Q: What chemical problem does this site on rubredoxin from Arcobacteraceae pose for a minibinder?

A: It mixes hydrophobic side chains with exposed backbone groups and charged residues. A binder has to cover the greasy parts while supplying partners for the polar groups it buries. All structures and binding effects discussed here are computed predictions rather than measurements.

Q: These are the starting sequences.

Target: MLDFILIDVREMMEYKMSHIVGTDAIVPTSNFYAEIEKFNDKKEEPIIVYCLSGSRSYQVQHAMKSLGFKQVGNLQYGTMSFSGKTEQG

Starting binder: DEESELYERIMEELVDEFEEFVERQGGRLEDVIEFLIFGEVSDEERERAIERFEELIREFLRERGIEVSPEELKRLAGEFEFAILNRLRRRRRQ

Co-folded model of the target and the binder:
Amino acid sequence: MLDFILIDVREMMEYKMSHIVGTDAIVPTSNFYAEIEKFNDKKEEPIIVYCLSGSRSYQVQHAMKSLGFKQVGNLQYGTMSFSGKTEQG
Amino acid sequence: DEESELYERIMEELVDEFEEFVERQGGRLEDVIEFLIFGEVSDEERERAIERFEELIREFLRERGIEVSPEELKRLAGEFEFAILNRLRRRRRQ
């Protein structure tokens, strides 16, 4: 596991308030099926999803695997315990 | 900013020590995080992955004479999860 796409699956307002530095994309759970289509050419790429607690992103992980994504990981602890660098906007 | 940089330095040193601990147990840091993050997607396997990761961290801390509450352990596990992942991503990009 050497390189991956990091996706925040919270809502846009949560993302804009604060998100992990190094996040590559925002795919809100509320519009998931429409938003995830832009990754249809990356189904073989390692992707890690995260949310606040890991719960919403766990469901997204399951959904993405059902859509044919081969390597989908979940940050099990989300951003709730995260004390590292974040950014806004 | 200064506090974030201090945090990152401390976490890097702590992850170094944790990696050494994992290696003494016969494992690899990459395998630890892959099992946690990329494991099978089921409630049972997710729970197992979390429990294994937390127990590994508890054992690491216990070797250093540190006991933590269940709440402290979950907080530390979250810090370790991201710090390890970020470490492996940075090594690749350099």
């Amino acid at each position: 596991m050497l390189d991956f796409i990091l996706i925040d699956v919270r809502e846009m307002m949560e993302y804009k308030m604060s998100h992990i530095v190094g996040t590559d994309a925002i795919v809100p759970t509320s519009n998931f099926y429409a938003e995830i289509e832009k990754f249809n050419d990356k189904k073989e790429e390692p992707i890690i999803v995260y949310c606040l607690s890991g719960s919403r992103s766990y469901q997204v992980q399951h959904a993405m695997k059902s859509l044919g994504f081969k390597q989908v990981g979940n940050l099990q602890y989300g951003t709730m315990s995260f004390s590292g660098k974040t950014e806004q906007g | 900013d200064e506090e974030s940089e201090l945090y990152e330095r401390i976490m890097e040193e702590l992850v170094d020590e944790f990696e050494e601990f994992v290696e003494r147990q016969g494992g690899r840091l990459e395998d630890v995080i892959e099992f946690l993050i990329f494991g099978e997607v089921s409630d049972e396997e997710r729970e197992r992955a979390i429990e294994r990761f937390e127990e590994l961290i508890r054992e690491f801390l216990r070797e250093r004479g540190i006991e933590v509450s269940p709440e402290e352990l979950k907080r530390l596990a979250g810090e370790f999860e991201f710090a390890i992942l970020n470490r492996l991503r940075r090594r690749r990009r350099q």

Each variant is compared with the template, the best design so far. What does Leu85Arg do in the binder's fourth helix?

A: It is predicted to be severely damaging, and the starting design remains the template. Leucine rests against target Phe4 and Ile48, whereas the arginine variant yields no reliable bound structure. A long, charged side chain probably fits poorly on this hydrophobic patch.

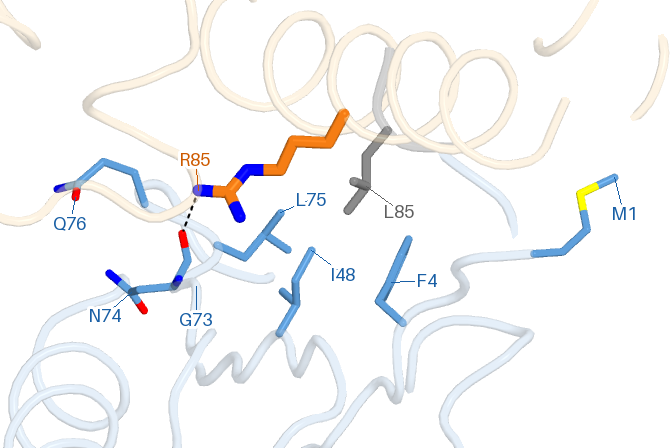
Leu85Arg near target Phe4 and Ile48, with the old side chain gray, the new one orange and target residues blue. Each close-up shows one of several predicted models, with close polar atoms joined by dashes; the text counts only contacts that most of the models share.

Q: What about Leu36Thr in the second helix with Asp43Glu in the third?

A: The pair is expected to hurt and is dropped. Both positions keep their backbone hydrogen bonds, but threonine loses leucine's packing against target Gln76, and glutamate loses aspartate's additional hydrogen bond to target Tyr58. Either loss could contribute.

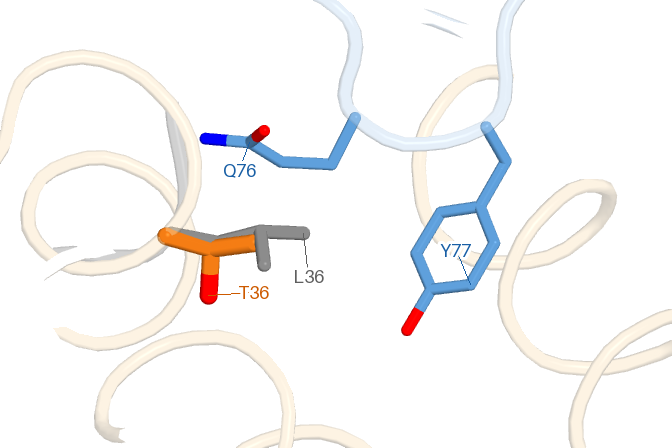
Leu36Thr beside target Gln76 and Tyr77.

Q: And Arg92Ala, near the end of the fourth helix?

A: This variant is predicted to bind more tightly and becomes the template. Arginine lies against target Leu2 without forming a salt bridge; alanine touches both Leu2 and Asp3. A small side chain may let the helix settle closer.

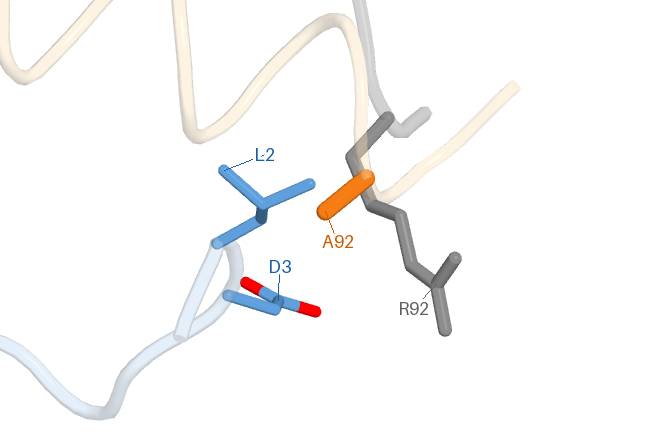
Arg92Ala with target Leu2 and Asp3.

Q: How does Glu81Trp, in the same helix, fare?

A: It is expected to hurt badly and is discarded. Glutamate lies along target Leu75, Gln76 and Tyr77 and hydrogen-bonds to the backbone of the last two. With tryptophan, no dependable complex emerges. A carboxylate can accept hydrogen bonds from backbone NH groups, a job the bulky indole is unlikely to take over.

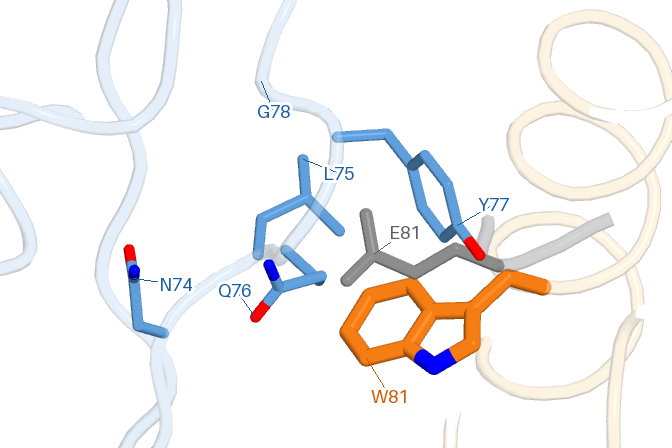
Glu81Trp beside target Leu75, Gln76 and Tyr77.

Q: What happens with Val41Gln, in the loop between the second and third helices?

A: The replacement is predicted to be tolerated, with no gain, so the template stands. Valine contacts Tyr58, Gln61, His62 and Lys65 on a target helix, while glutamine only grazes target Tyr58 and Gln76. Valine's packing apparently contributes less than its extent suggests.

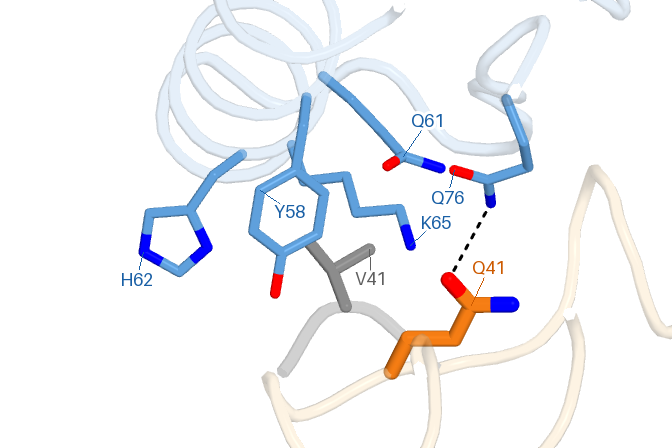
Val41Gln with target Tyr58, Gln61, His62, Lys65 and Gln76.

Q: And its loop neighbor, with Ser42Met?

A: Weaker binding is predicted, so serine stays. Methionine preserves the backbone hydrogen bond to target Tyr58, and nearby binder residues even add hydrogen bonds. The contacts do not explain the decline.

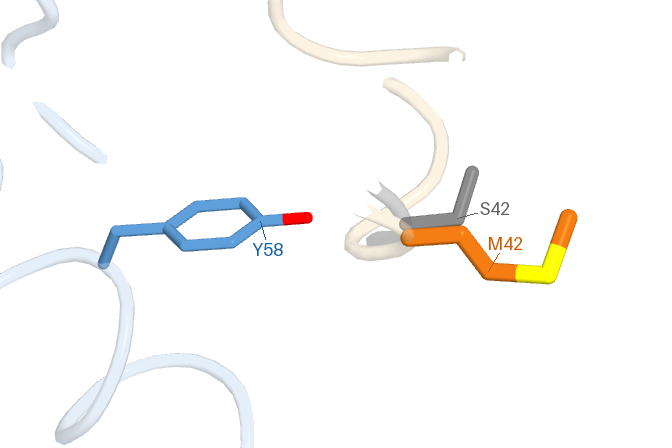
Ser42Met next to target Tyr58.

Q: What comes of Arg46Met in the third helix together with Arg93Met at the end of the fourth?

A: The combination is predicted to be highly damaging and is set aside. Arg46 hydrogen-bonds to target Gln76 and the Gly54 backbone and leans on Tyr58; methionine retains only packing against Gln76. Arg93's salt bridge to target Asp3 also disappears. Methionine offers length without charge or hydrogen-bond donors, which probably matters, though the two effects cannot be separated.

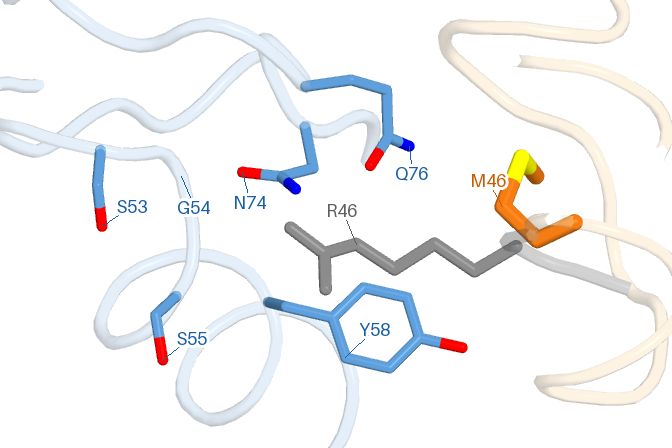
Arg46Met among target Gly54, Tyr58 and Gln76.

Q: Back in the loop, what does Val41Ser do?

A: Predicted binding is about the same, and valine is kept. Serine merely brushes target His62, while binder Glu40 gains a hydrogen bond to target Gln61. Again, valine's packing looks dispensable.

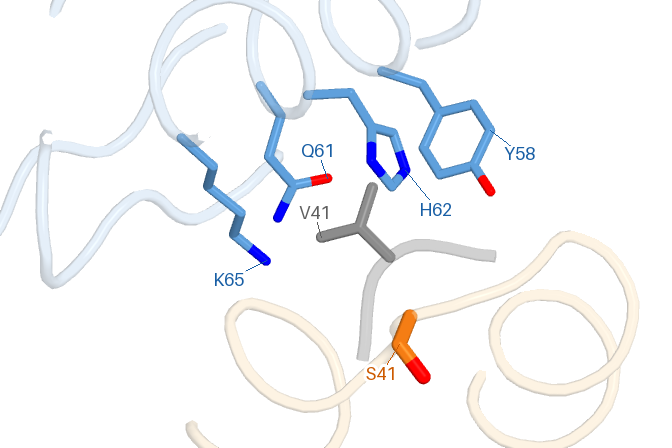
Val41Ser facing target Tyr58, Gln61, His62 and Lys65.

Q: How about Ile37Leu in the second helix combined with Glu81Tyr?

A: This variant is predicted to bind far more weakly and is not retained. Leucine keeps the backbone hydrogen bond to target Asn74 and the contact with Ile48, but loses packing against Gly73 and Asn74. Tyrosine hydrogen-bonds to the target backbone at Asn74 and Gln76 instead of Gln76 and Tyr77, and binder Leu36 loses its hold on Gln76. The ring may disturb this region, but neither replacement is isolated.

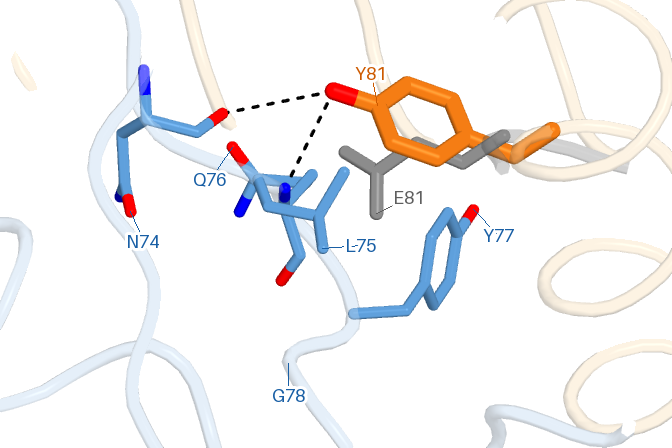
Glu81Tyr alongside target Asn74, Leu75, Gln76 and Tyr77.

Q: What is the effect of Phe38Trp, in the second helix, with Arg93Met?

A: Together they are expected to hurt, leaving the template unchanged. Tryptophan still covers target Ile48, Val72 and Gly73, but exchanges Met1 and Gln71 for Leu2. The salt bridge from position 93 to target Asp3 is lost, as is the one from binder Arg89 to target Asp24. The larger ring, the lost charge pairs or both could be responsible.

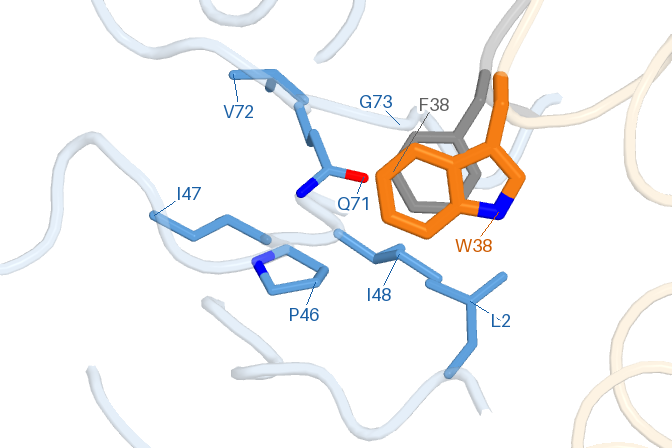
Phe38Trp against target Leu2, Ile48, Val72 and Gly73.

Q: And an aromatic side chain in the loop, Val41Tyr?

A: It is predicted to be tolerated without improving on the template, so it is not adopted. Tyrosine makes only glancing contact with target Tyr58, His62 and Gln76, and binder Ser42 loses its backbone hydrogen bond to Tyr58. The ring seems to find no pocket to fill.

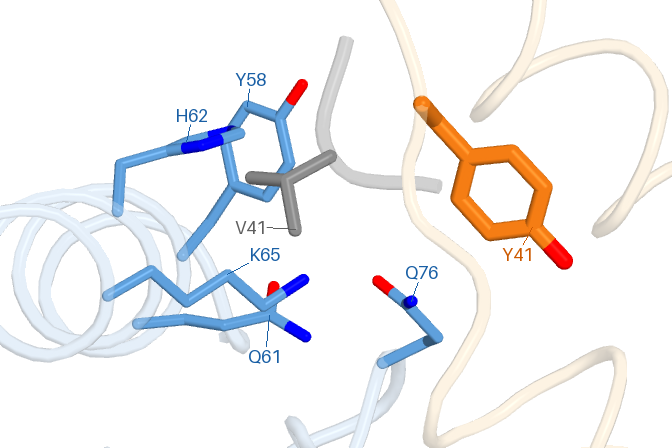
Val41Tyr near target Tyr58, His62 and Gln76.

Q: What does reversing a charge with Glu81Arg do?

A: Much weaker binding is predicted, and glutamate stays. Arginine hardly reaches target Gln76 and Tyr77 and makes neither backbone hydrogen bond. Binder Leu36 and Ile37 also lose their backbone bonds to target Gln76 and Asn74. Taken with tryptophan and tyrosine, this suggests that the target loop needs a compact hydrogen-bond acceptor.

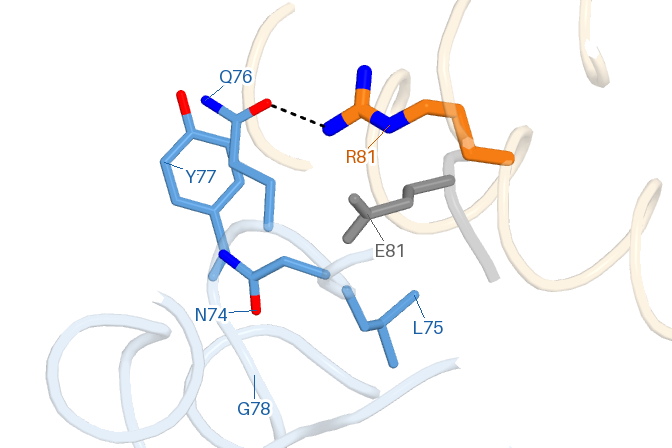
Glu81Arg by target Asn74, Gln76 and Tyr77.

Q: How does Ile37Val fare?

A: It is predicted to be advantageous, and this variant becomes the template. Valine gives up packing against target Asn74 but keeps the backbone hydrogen bond to it, along with contacts to Ile48 and Gly73. Binder Glu30 gains a hydrogen bond to the target Met1 backbone. Removing one carbon while keeping the beta branch may ease the fit against the target strand.

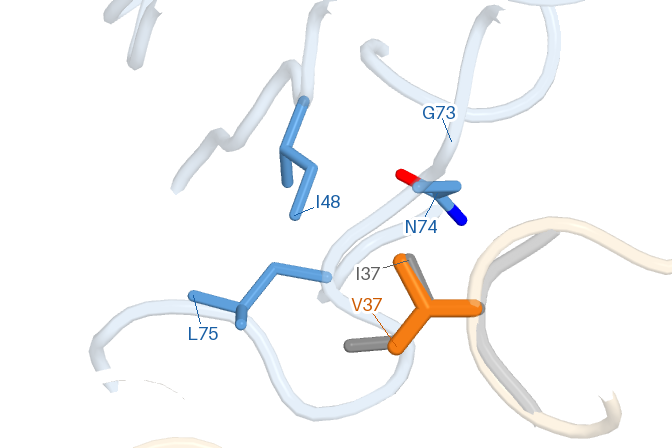
Ile37Val with target Ile48, Gly73 and Asn74.

Q: What about Leu85Phe?

A: It is expected to hurt greatly, so leucine remains. Phenylalanine reaches target Leu6 and Leu75 as well as Phe4 and Ile48, but binder Glu30 loses its bond to target Met1, and binder Phe38 loses target Leu2 and Pro46. Like arginine, the ring may be too large here, displacing neighbors even as it adds contacts.

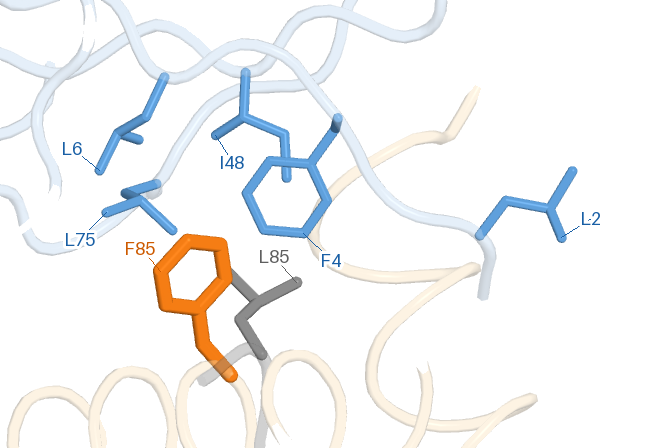
Leu85Phe amid target Phe4, Leu6, Ile48 and Leu75.

Q: What happens with Val22Leu in the first helix and Phe82Ile in the fourth?

A: The pair is expected to help, and both enter the template. Binder position 22 has no persistent target contact before or after. Binder position 82 stays against the target's own Phe82 while trading target Ile20 for Leu75, and binder Arg75 now touches target Ser81. Isoleucine may fit this hydrophobic surface better, or leucine may stabilize the binder's helix; neither can be credited alone.

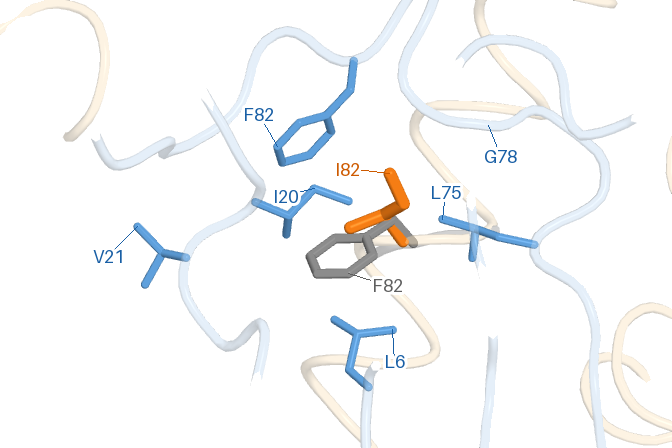
Phe82Ile on the binder beside target Ile20, Leu75 and Phe82.

Q: And Glu5Arg, in the first helix?

A: It is predicted to be neutral and is not carried forward. Glutamate forms a salt bridge with target Lys85, while arginine has no lasting target contact. That charge pair probably adds little, as is common at an interface edge exposed to water.

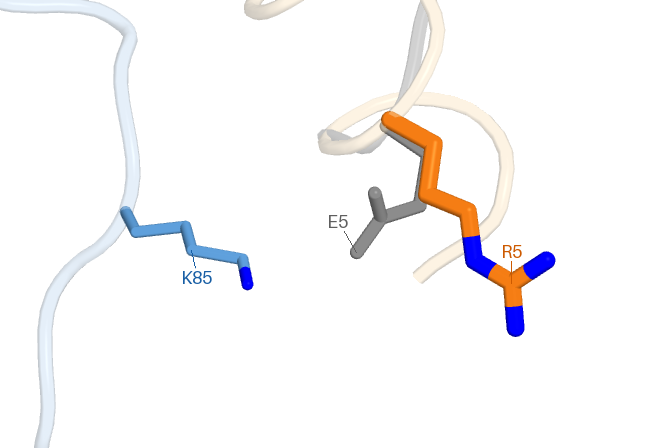
Glu5Arg near target Lys85.

Q: What does Tyr7Phe, also in the first helix, do together with Val41Ser?

A: Predicted binding is essentially unchanged, and the template is kept. Phenylalanine retains target Ser83 but loses Gly84. Serine replaces most of valine's packing with hydrogen bonds to target Tyr58, His62 and Lys65. Since Val41Ser alone is also neutral on an earlier template, the tyrosine hydroxyl seems to matter little.

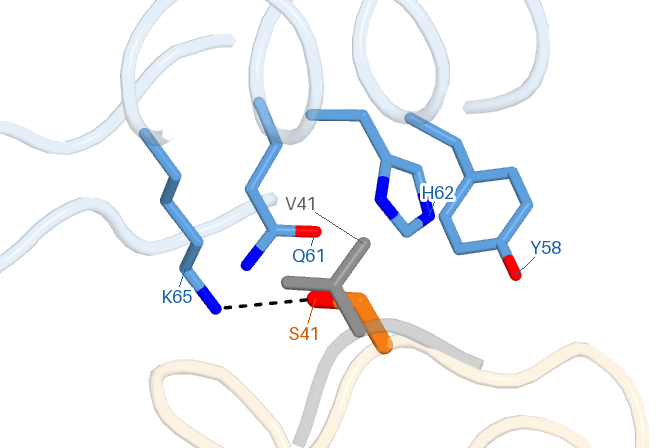
Val41Ser with target Tyr58, His62 and Lys65.

Q: Which design is best overall?

A: The one carrying Val22Leu, Ile37Val, Phe82Ile and Arg92Ala. It is predicted to bind far more tightly than the starting design, and its interface is modelled with confidence.

Final binder: DEESELYERIMEELVDEFEEFLERQGGRLEDVIEFLVFGEVSDEERERAIERFEELIREFLRERGIEVSPEELKRLAGEFEIAILNRLRRRARQ

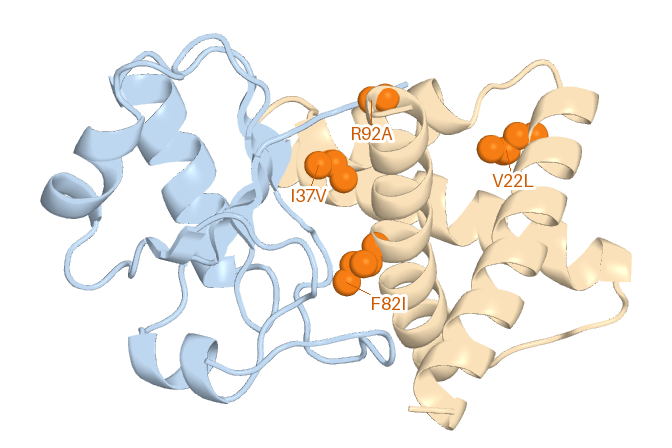
The final complex, with the target pale blue, the binder pale orange and side chains that differ from the start as orange spheres.

Q: What does this target want from a binder?

A: The predictions favor closely fitted hydrophobic side chains around target Phe4, Ile48, Gly73 and Leu75. On the binder, that means leucine at 85 and valine at 37, with Phe38 and Ile82 supported less directly, through paired replacements. A small alanine suits position 92.

They also favor specific polar partners, above all binder Glu81 against the backbone of target Gln76 and Tyr77. Binder Arg46 at target Gly54 and Gln76, and binder Arg93 at target Asp3, appear worth preserving, as do binder Leu36 and Asp43, though that evidence also comes from pairs. Binder position 41 accepts varied side chains, and position 5 tolerates charge reversal. The predictions argue against methionine at 42 and, most strongly, against large aromatic or positively charged side chains at 81 and 85.